Designing a minibinder against a MerR regulator

A histidine on one of the target's helices sits amid this binding site, with tyrosines and arginines close by. The target is a DNA-binding MerR transcriptional regulator from Betaproteobacteria, and the binder is a 70-residue protein with three helices.

Target sequence: MTTLSIRQMARLSGLSAHTLRYYEDIGLIDPVARSSSGHRCYGEHDQRWIAFLLRLRATGMPIQDMLAYATLRRDGQQLDSVVRRQQMLQQHVLALENRLATLQDNLSVMRDKVAFYTGLASALQADAQPDSTGADHDQPSLPTRLEPPA

Starting binder: PSLEERLHEELQLASPDDDFDDDGDDDGDDDYYSARVSLRAYRRIARRNPDLAPLAEEFIRALERELRAR

All structures and outcomes here come from computation, not experiment. Each mutation is made in the binder and judged against the reference, the best design so far.

Variant 1. Glu58, in binder helix 3, has no lasting contact with the target. Does Glu58Pro make the binder stick better? Result: Yes, predicted binding improves, and the mutation is kept. Proline makes no lasting contact either, so the contacts do not explain the gain.

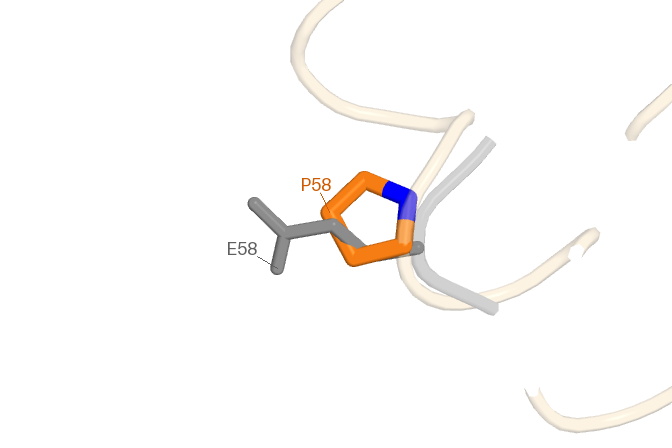
Glu58Pro is shown with the old side chain gray and the new one orange; target residues, otherwise blue, are too distant to appear. Only one of the repeated predictions is pictured each time, with dashes for its possible hydrogen bonds; a bond that most other predictions lack is treated as absent in the text.

Variant 2. Consider Glu4Gln in helix 1, where the glutamate hydrogen-bonds to target Gln64. Does it raise, lower or preserve binding? Result: It raises predicted binding and joins the reference. Gln4 rests against target Ile63, and binder Ser2 now bonds to Gln64, although binder Ala14 leaves target His18. A neutral amide may suit the nonpolar isoleucine better than a charge does.

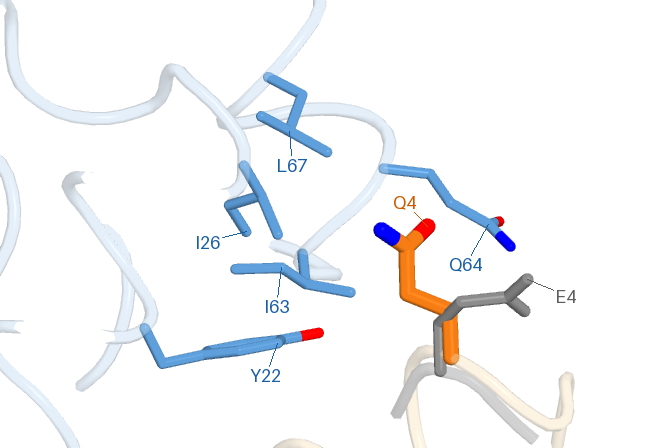
Glu4Gln is shown with target Tyr22, Ile26, Ile63, Gln64 and Leu67.

Variant 3. Ser34, in helix 2, touches target Ile6 and hydrogen-bonds to target Arg21. Should Ser34Glu bind worse than the reference? Result: Yes, far worse in the prediction. Glutamate contacts target Ile6 and Ala17 and forms a salt bridge with Arg7, but the Arg21 bond disappears, as does binder Asp31's bridge to target Arg34. The longer side chain probably unsettles a close fit.

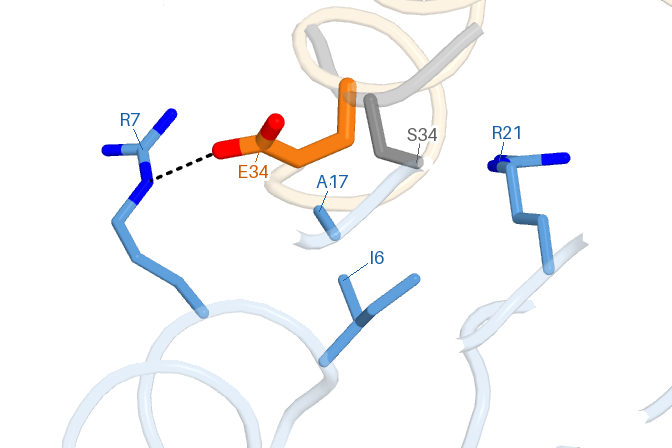
Ser34Glu is shown with target Ile6, Arg7, Ala17 and Arg21.

Variant 4. Asp31, in helix 2, forms salt bridges with target Arg34 and Arg40. It also lies against Arg40, hydrogen-bonds to that residue's backbone, and bonds through its own backbone to target Arg21. Would Asp31Ser compromise the binder's hold? Result: Yes, the modelled hold weakens greatly. Serine keeps no stable contact, and the binder shifts on the target. The carboxylate seems to anchor it among the positively charged arginines.

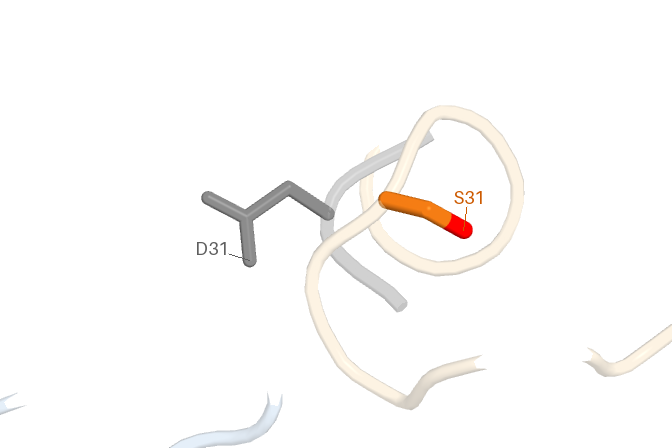
Asp31Ser is shown with the old binder laid onto the new pose and no target residue near enough to draw.

Variant 5. Ala41, in helix 2, sits against target His18. Would Ala41Leu bind any differently from the reference? Result: Yes, it is predicted to bind more weakly. Leucine still meets His18, but binder Asp31 loses its bonds to target Arg34 and the Arg40 backbone, and binder Ser34 leaves target Ile6. The added bulk may nudge the helix out of place.

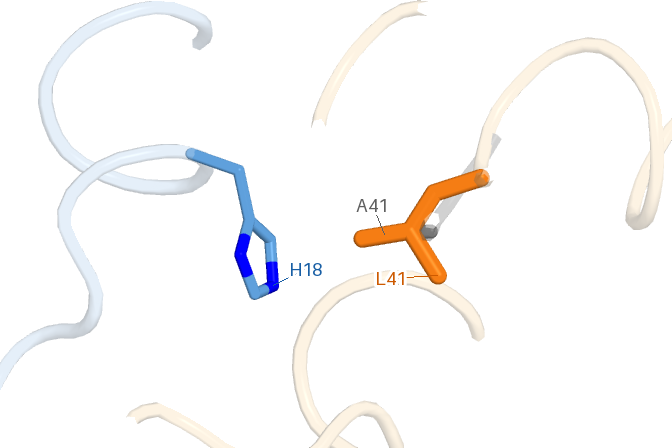
Ala41Leu is shown with target His18.

Variant 6. Ala35, in helix 2, only grazes target Arg21. How does Ala35Val alter the interaction? Result: The computed interaction is greatly diminished. Valine finds no steady partner, and helix 1 contacts rearrange, with binder Gln4 and His8 leaving target Ile63 and Tyr22, respectively. Valine's branched shape and lower helix preference could both disturb how the binder sits.

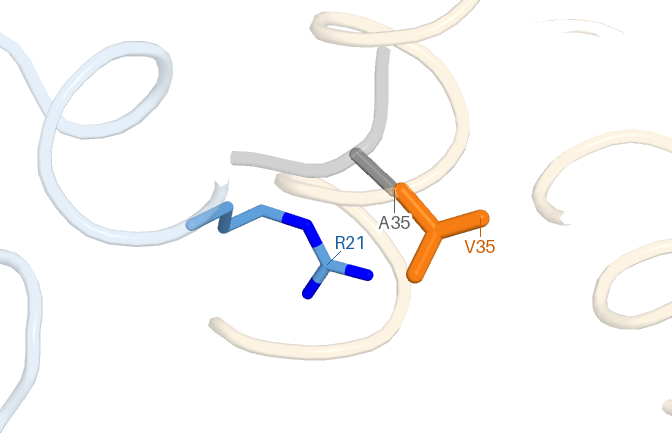
Ala35Val is shown with target Arg21.

Variant 7. Asp29, in the loop before helix 2, leans on target His39. Does Asp29Thr make the binder stick better? Result: No, predicted binding gets worse. Threonine scarcely reaches His39, and binder Asp31 loses its hydrogen bond to the backbone of target Arg40. Aspartate may help position the start of the helix.

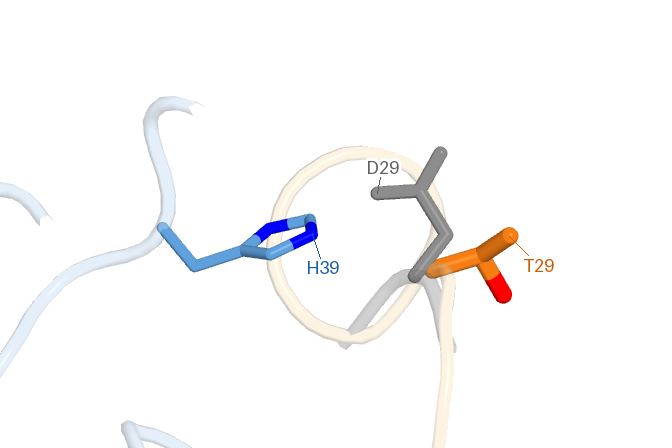
Asp29Thr is shown with target His39.

Variant 8. Consider Asp29Tyr, replacing the same aspartate beside target His39. Does it raise, lower or preserve binding? Result: It sharply lowers predicted binding. The ring lies against target Ile6 and Arg7 instead, while binder Asp30 loses its packing with Arg7 and helix 1 contacts change. Both replacements give up close contact with His39, suggesting that this loop fits best with aspartate there.

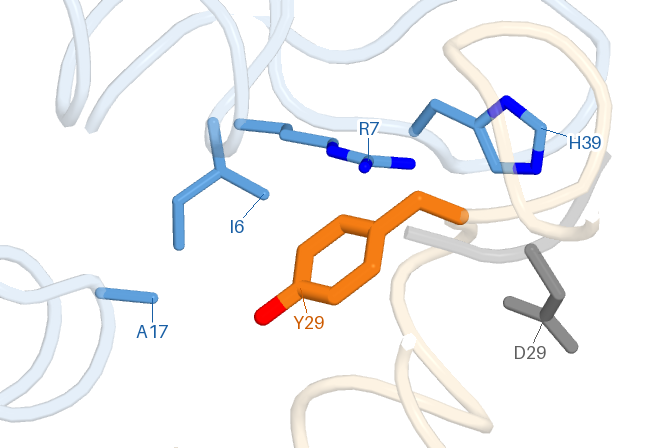
Asp29Tyr is shown with target Ile6, Arg7, Ala17 and His39.

Variant 9. Glu5, in helix 1, lies along target Pro62 and Ile63 and hydrogen-bonds to the Ile63 backbone. Should Glu5Thr bind worse than the reference? Result: Yes, it is expected to bind worse. Threonine trades those contacts for a hydrogen bond to target Gln64. It is probably too short to reach the backbone as glutamate does.

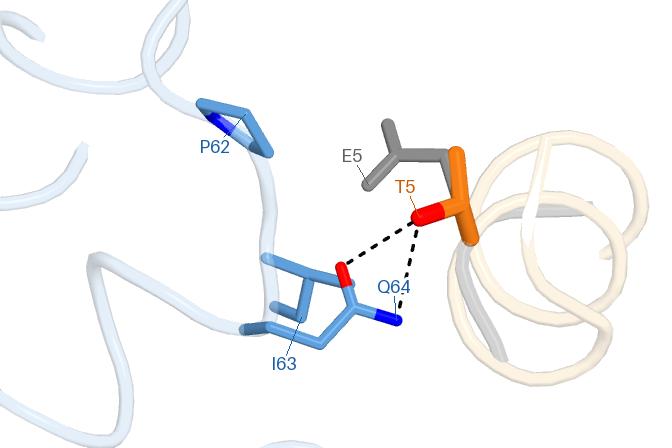
Glu5Thr is shown with target Pro62, Ile63 and Gln64.

Variant 10. Ser2, just before helix 1, hydrogen-bonds to target Gln64. Would Ser2Thr compromise the hold? Result: Unlikely; the modelled hold stays about the same, and the reference keeps serine. Threonine merely brushes Gln64, so that hydrogen bond appears to contribute little.

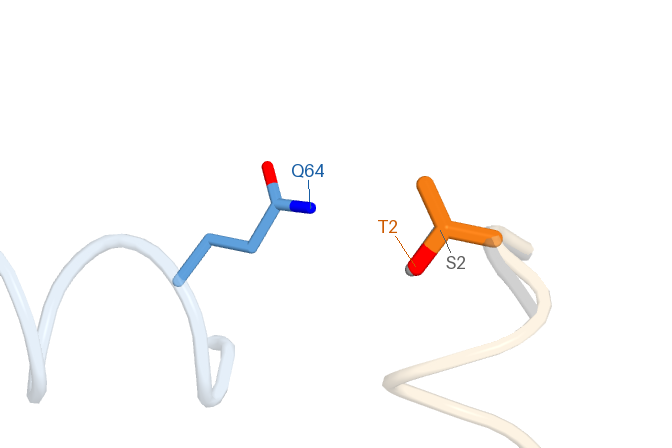
Ser2Thr is shown with target Gln64.

Variant 11. Gln4, in helix 1, rests against target Ile63. Would Gln4Ala bind any differently from the reference? Result: Yes, more weakly in the prediction. Alanine only skims target Tyr22, Ile63 and Gln64. Binder Glu5 also loses its packing against Ile63, and binder Ser2 its bond to Gln64. Glutamine may offer the reach that alanine lacks without glutamate's charge.

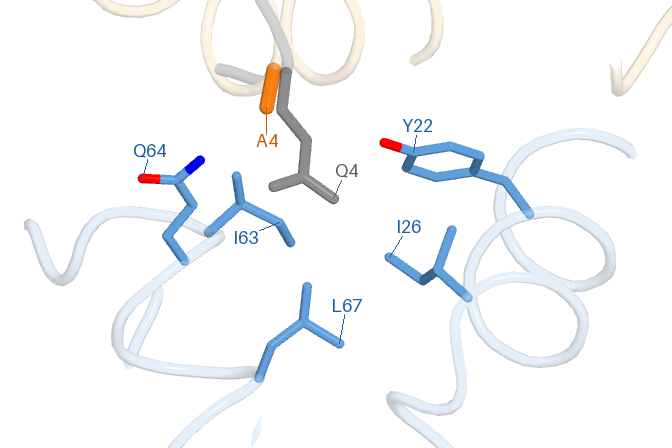
Gln4Ala is shown with target Tyr22, Ile26, Ile63, Gln64 and Leu67.

Variant 12. His8, in helix 1, nestles among target Tyr22, Tyr23, Arg57 and Ile63 and hydrogen-bonds to Tyr23. How does His8Asn alter the interaction? Result: The computed interaction is much diminished. Asparagine retains only the Ile63 contact, and a new bond from binder Gln4 to target Gln64 does not compensate. The histidine ring probably fills this pocket while placing a polar atom within reach of Tyr23.

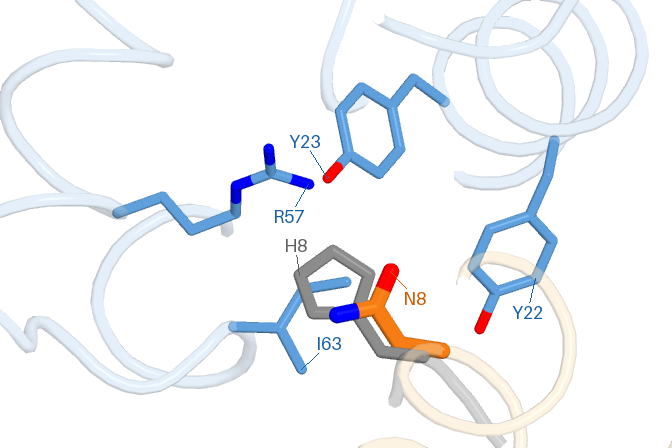
His8Asn is shown with target Tyr22, Tyr23, Arg57 and Ile63.

Variant 13. Binder Glu5 contacts target Pro62 and Ile63, including the latter's backbone. Does Glu5Gly make the binder stick better? Result: No, it worsens predicted binding. Glycine makes only faint contact with Ile63. As with threonine, lost reach is a likely cause, and glycine may also loosen helix 1.

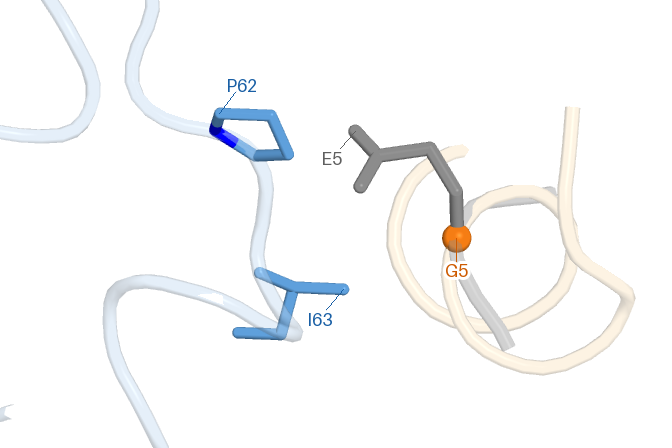
Glu5Gly is shown with target Pro62 and Ile63.

Variant 14. Consider Ser34Phe, at the helix 2 serine that touches target Ile6 and bonds to Arg21. Does it raise, lower or preserve binding? Result: It lowers predicted binding by a wide margin. Phenylalanine contacts target Ile6, Arg7 and Ala17 but loses the Arg21 bond, while target His18 loses its packing with binder Ser38 and its bond to binder Leu11. With both a charged and an aromatic replacement faring badly, this position appears to need a small hydrogen-bonding side chain.

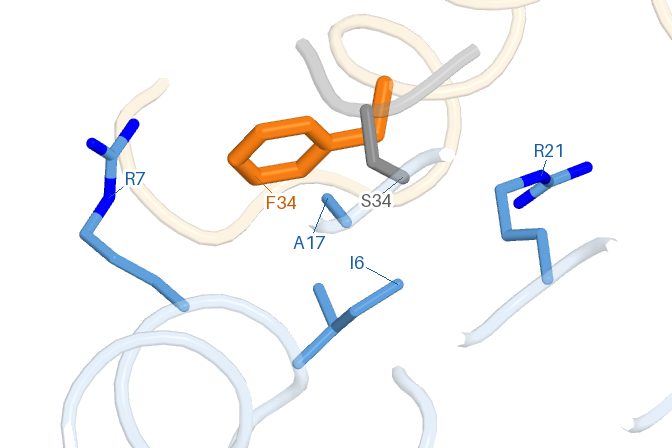
Ser34Phe is shown with target Ile6, Arg7, Ala17 and Arg21.

Variant 15. Gln12, in helix 1, makes only glancing contact with target Leu15, Thr19 and Tyr23. Should Gln12Ile bind worse than the reference? Result: No, it is predicted to bind better and becomes the reference. Isoleucine settles against target Arg57, probably using the nonpolar stretch of the arginine side chain. Binder Ser2 loses its bond to target Gln64, which again looks dispensable.

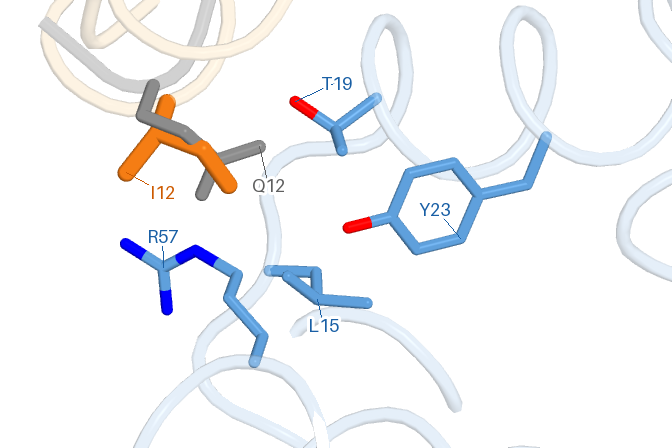
Gln12Ile is shown with target Leu15, Thr19, Tyr23 and Arg57.

Variant 16. Ala62, in binder helix 3, has no persistent target contact. Would Ala62Gly compromise the hold? Result: Unlikely; the computed hold is about the same, and the mutation is not kept. Glycine does not engage the target either, which may be why the change is tolerated.

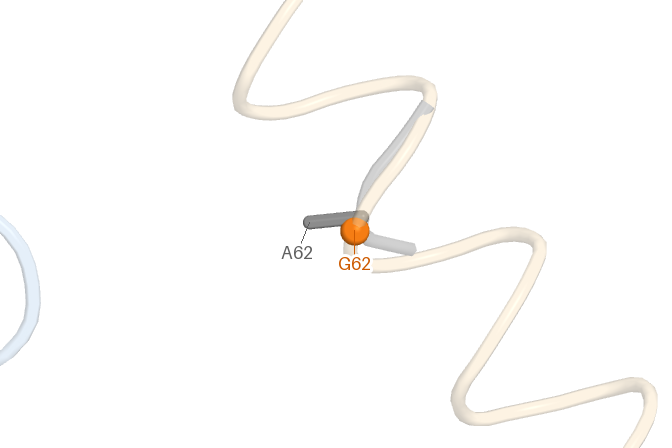
Ala62Gly is shown with no target residue near enough to draw.

Variant 17. Val37, in helix 2, lies against target His18. Would Val37Glu bind any differently from the reference? Result: No, predicted binding is essentially unchanged, and valine stays. Glutamate hardly meets His18, suggesting that this particular contact is a minor one.

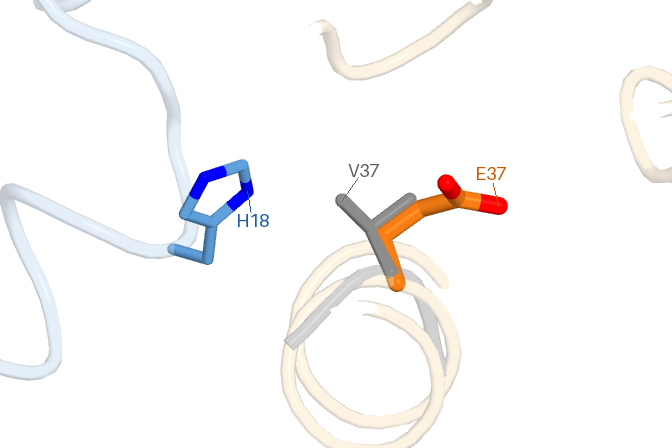
Val37Glu is shown with target His18.

The best design overall is variant 15, carrying Glu4Gln + Gln12Ile + Glu58Pro. It is predicted to bind far better than the starting binder, with a confidently modelled interface.

Final binder: PSLQERLHEELILASPDDDFDDDGDDDGDDDYYSARVSLRAYRRIARRNPDLAPLAEPFIRALERELRAR

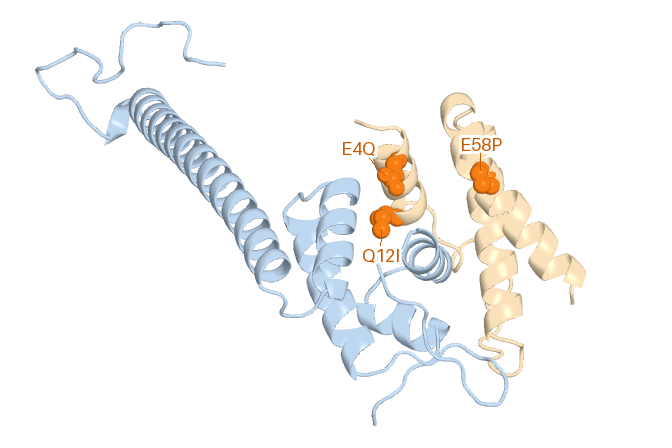
The final complex is shown with the target pale blue, the binder pale orange and the side chains that differ from the start as orange spheres.

Along binder helix 1, the predictions favor side chains that fit closely around target Tyr22, Tyr23, Arg57 and Ile63. These are a neutral glutamine at position 4, a glutamate reaching the target backbone at 5, a histidine ring at 8 and a nonpolar isoleucine at 12.

In and just before helix 2, they favor aspartate at 29 beside target His39, aspartate at 31 for target Arg34 and Arg40, serine at 34 for target Arg21, and small alanines at 35 and 41. Proline at binder position 58 helps for reasons the contacts do not reveal. Binder Leu7, Leu11 and Phe59 cover target Tyr22, and binder Glu66 pairs with target Arg21, but their importance is untested.

The predictions argue against shortening binder residues 4, 5 or 8, replacing the aspartates at 29 or 31, and adding bulk at 34, 35 or 41. Positions 2, 37 and 62 tolerate the one change tried at each. On this target, a new contact is seldom predicted to pay off when it costs a well-placed existing one.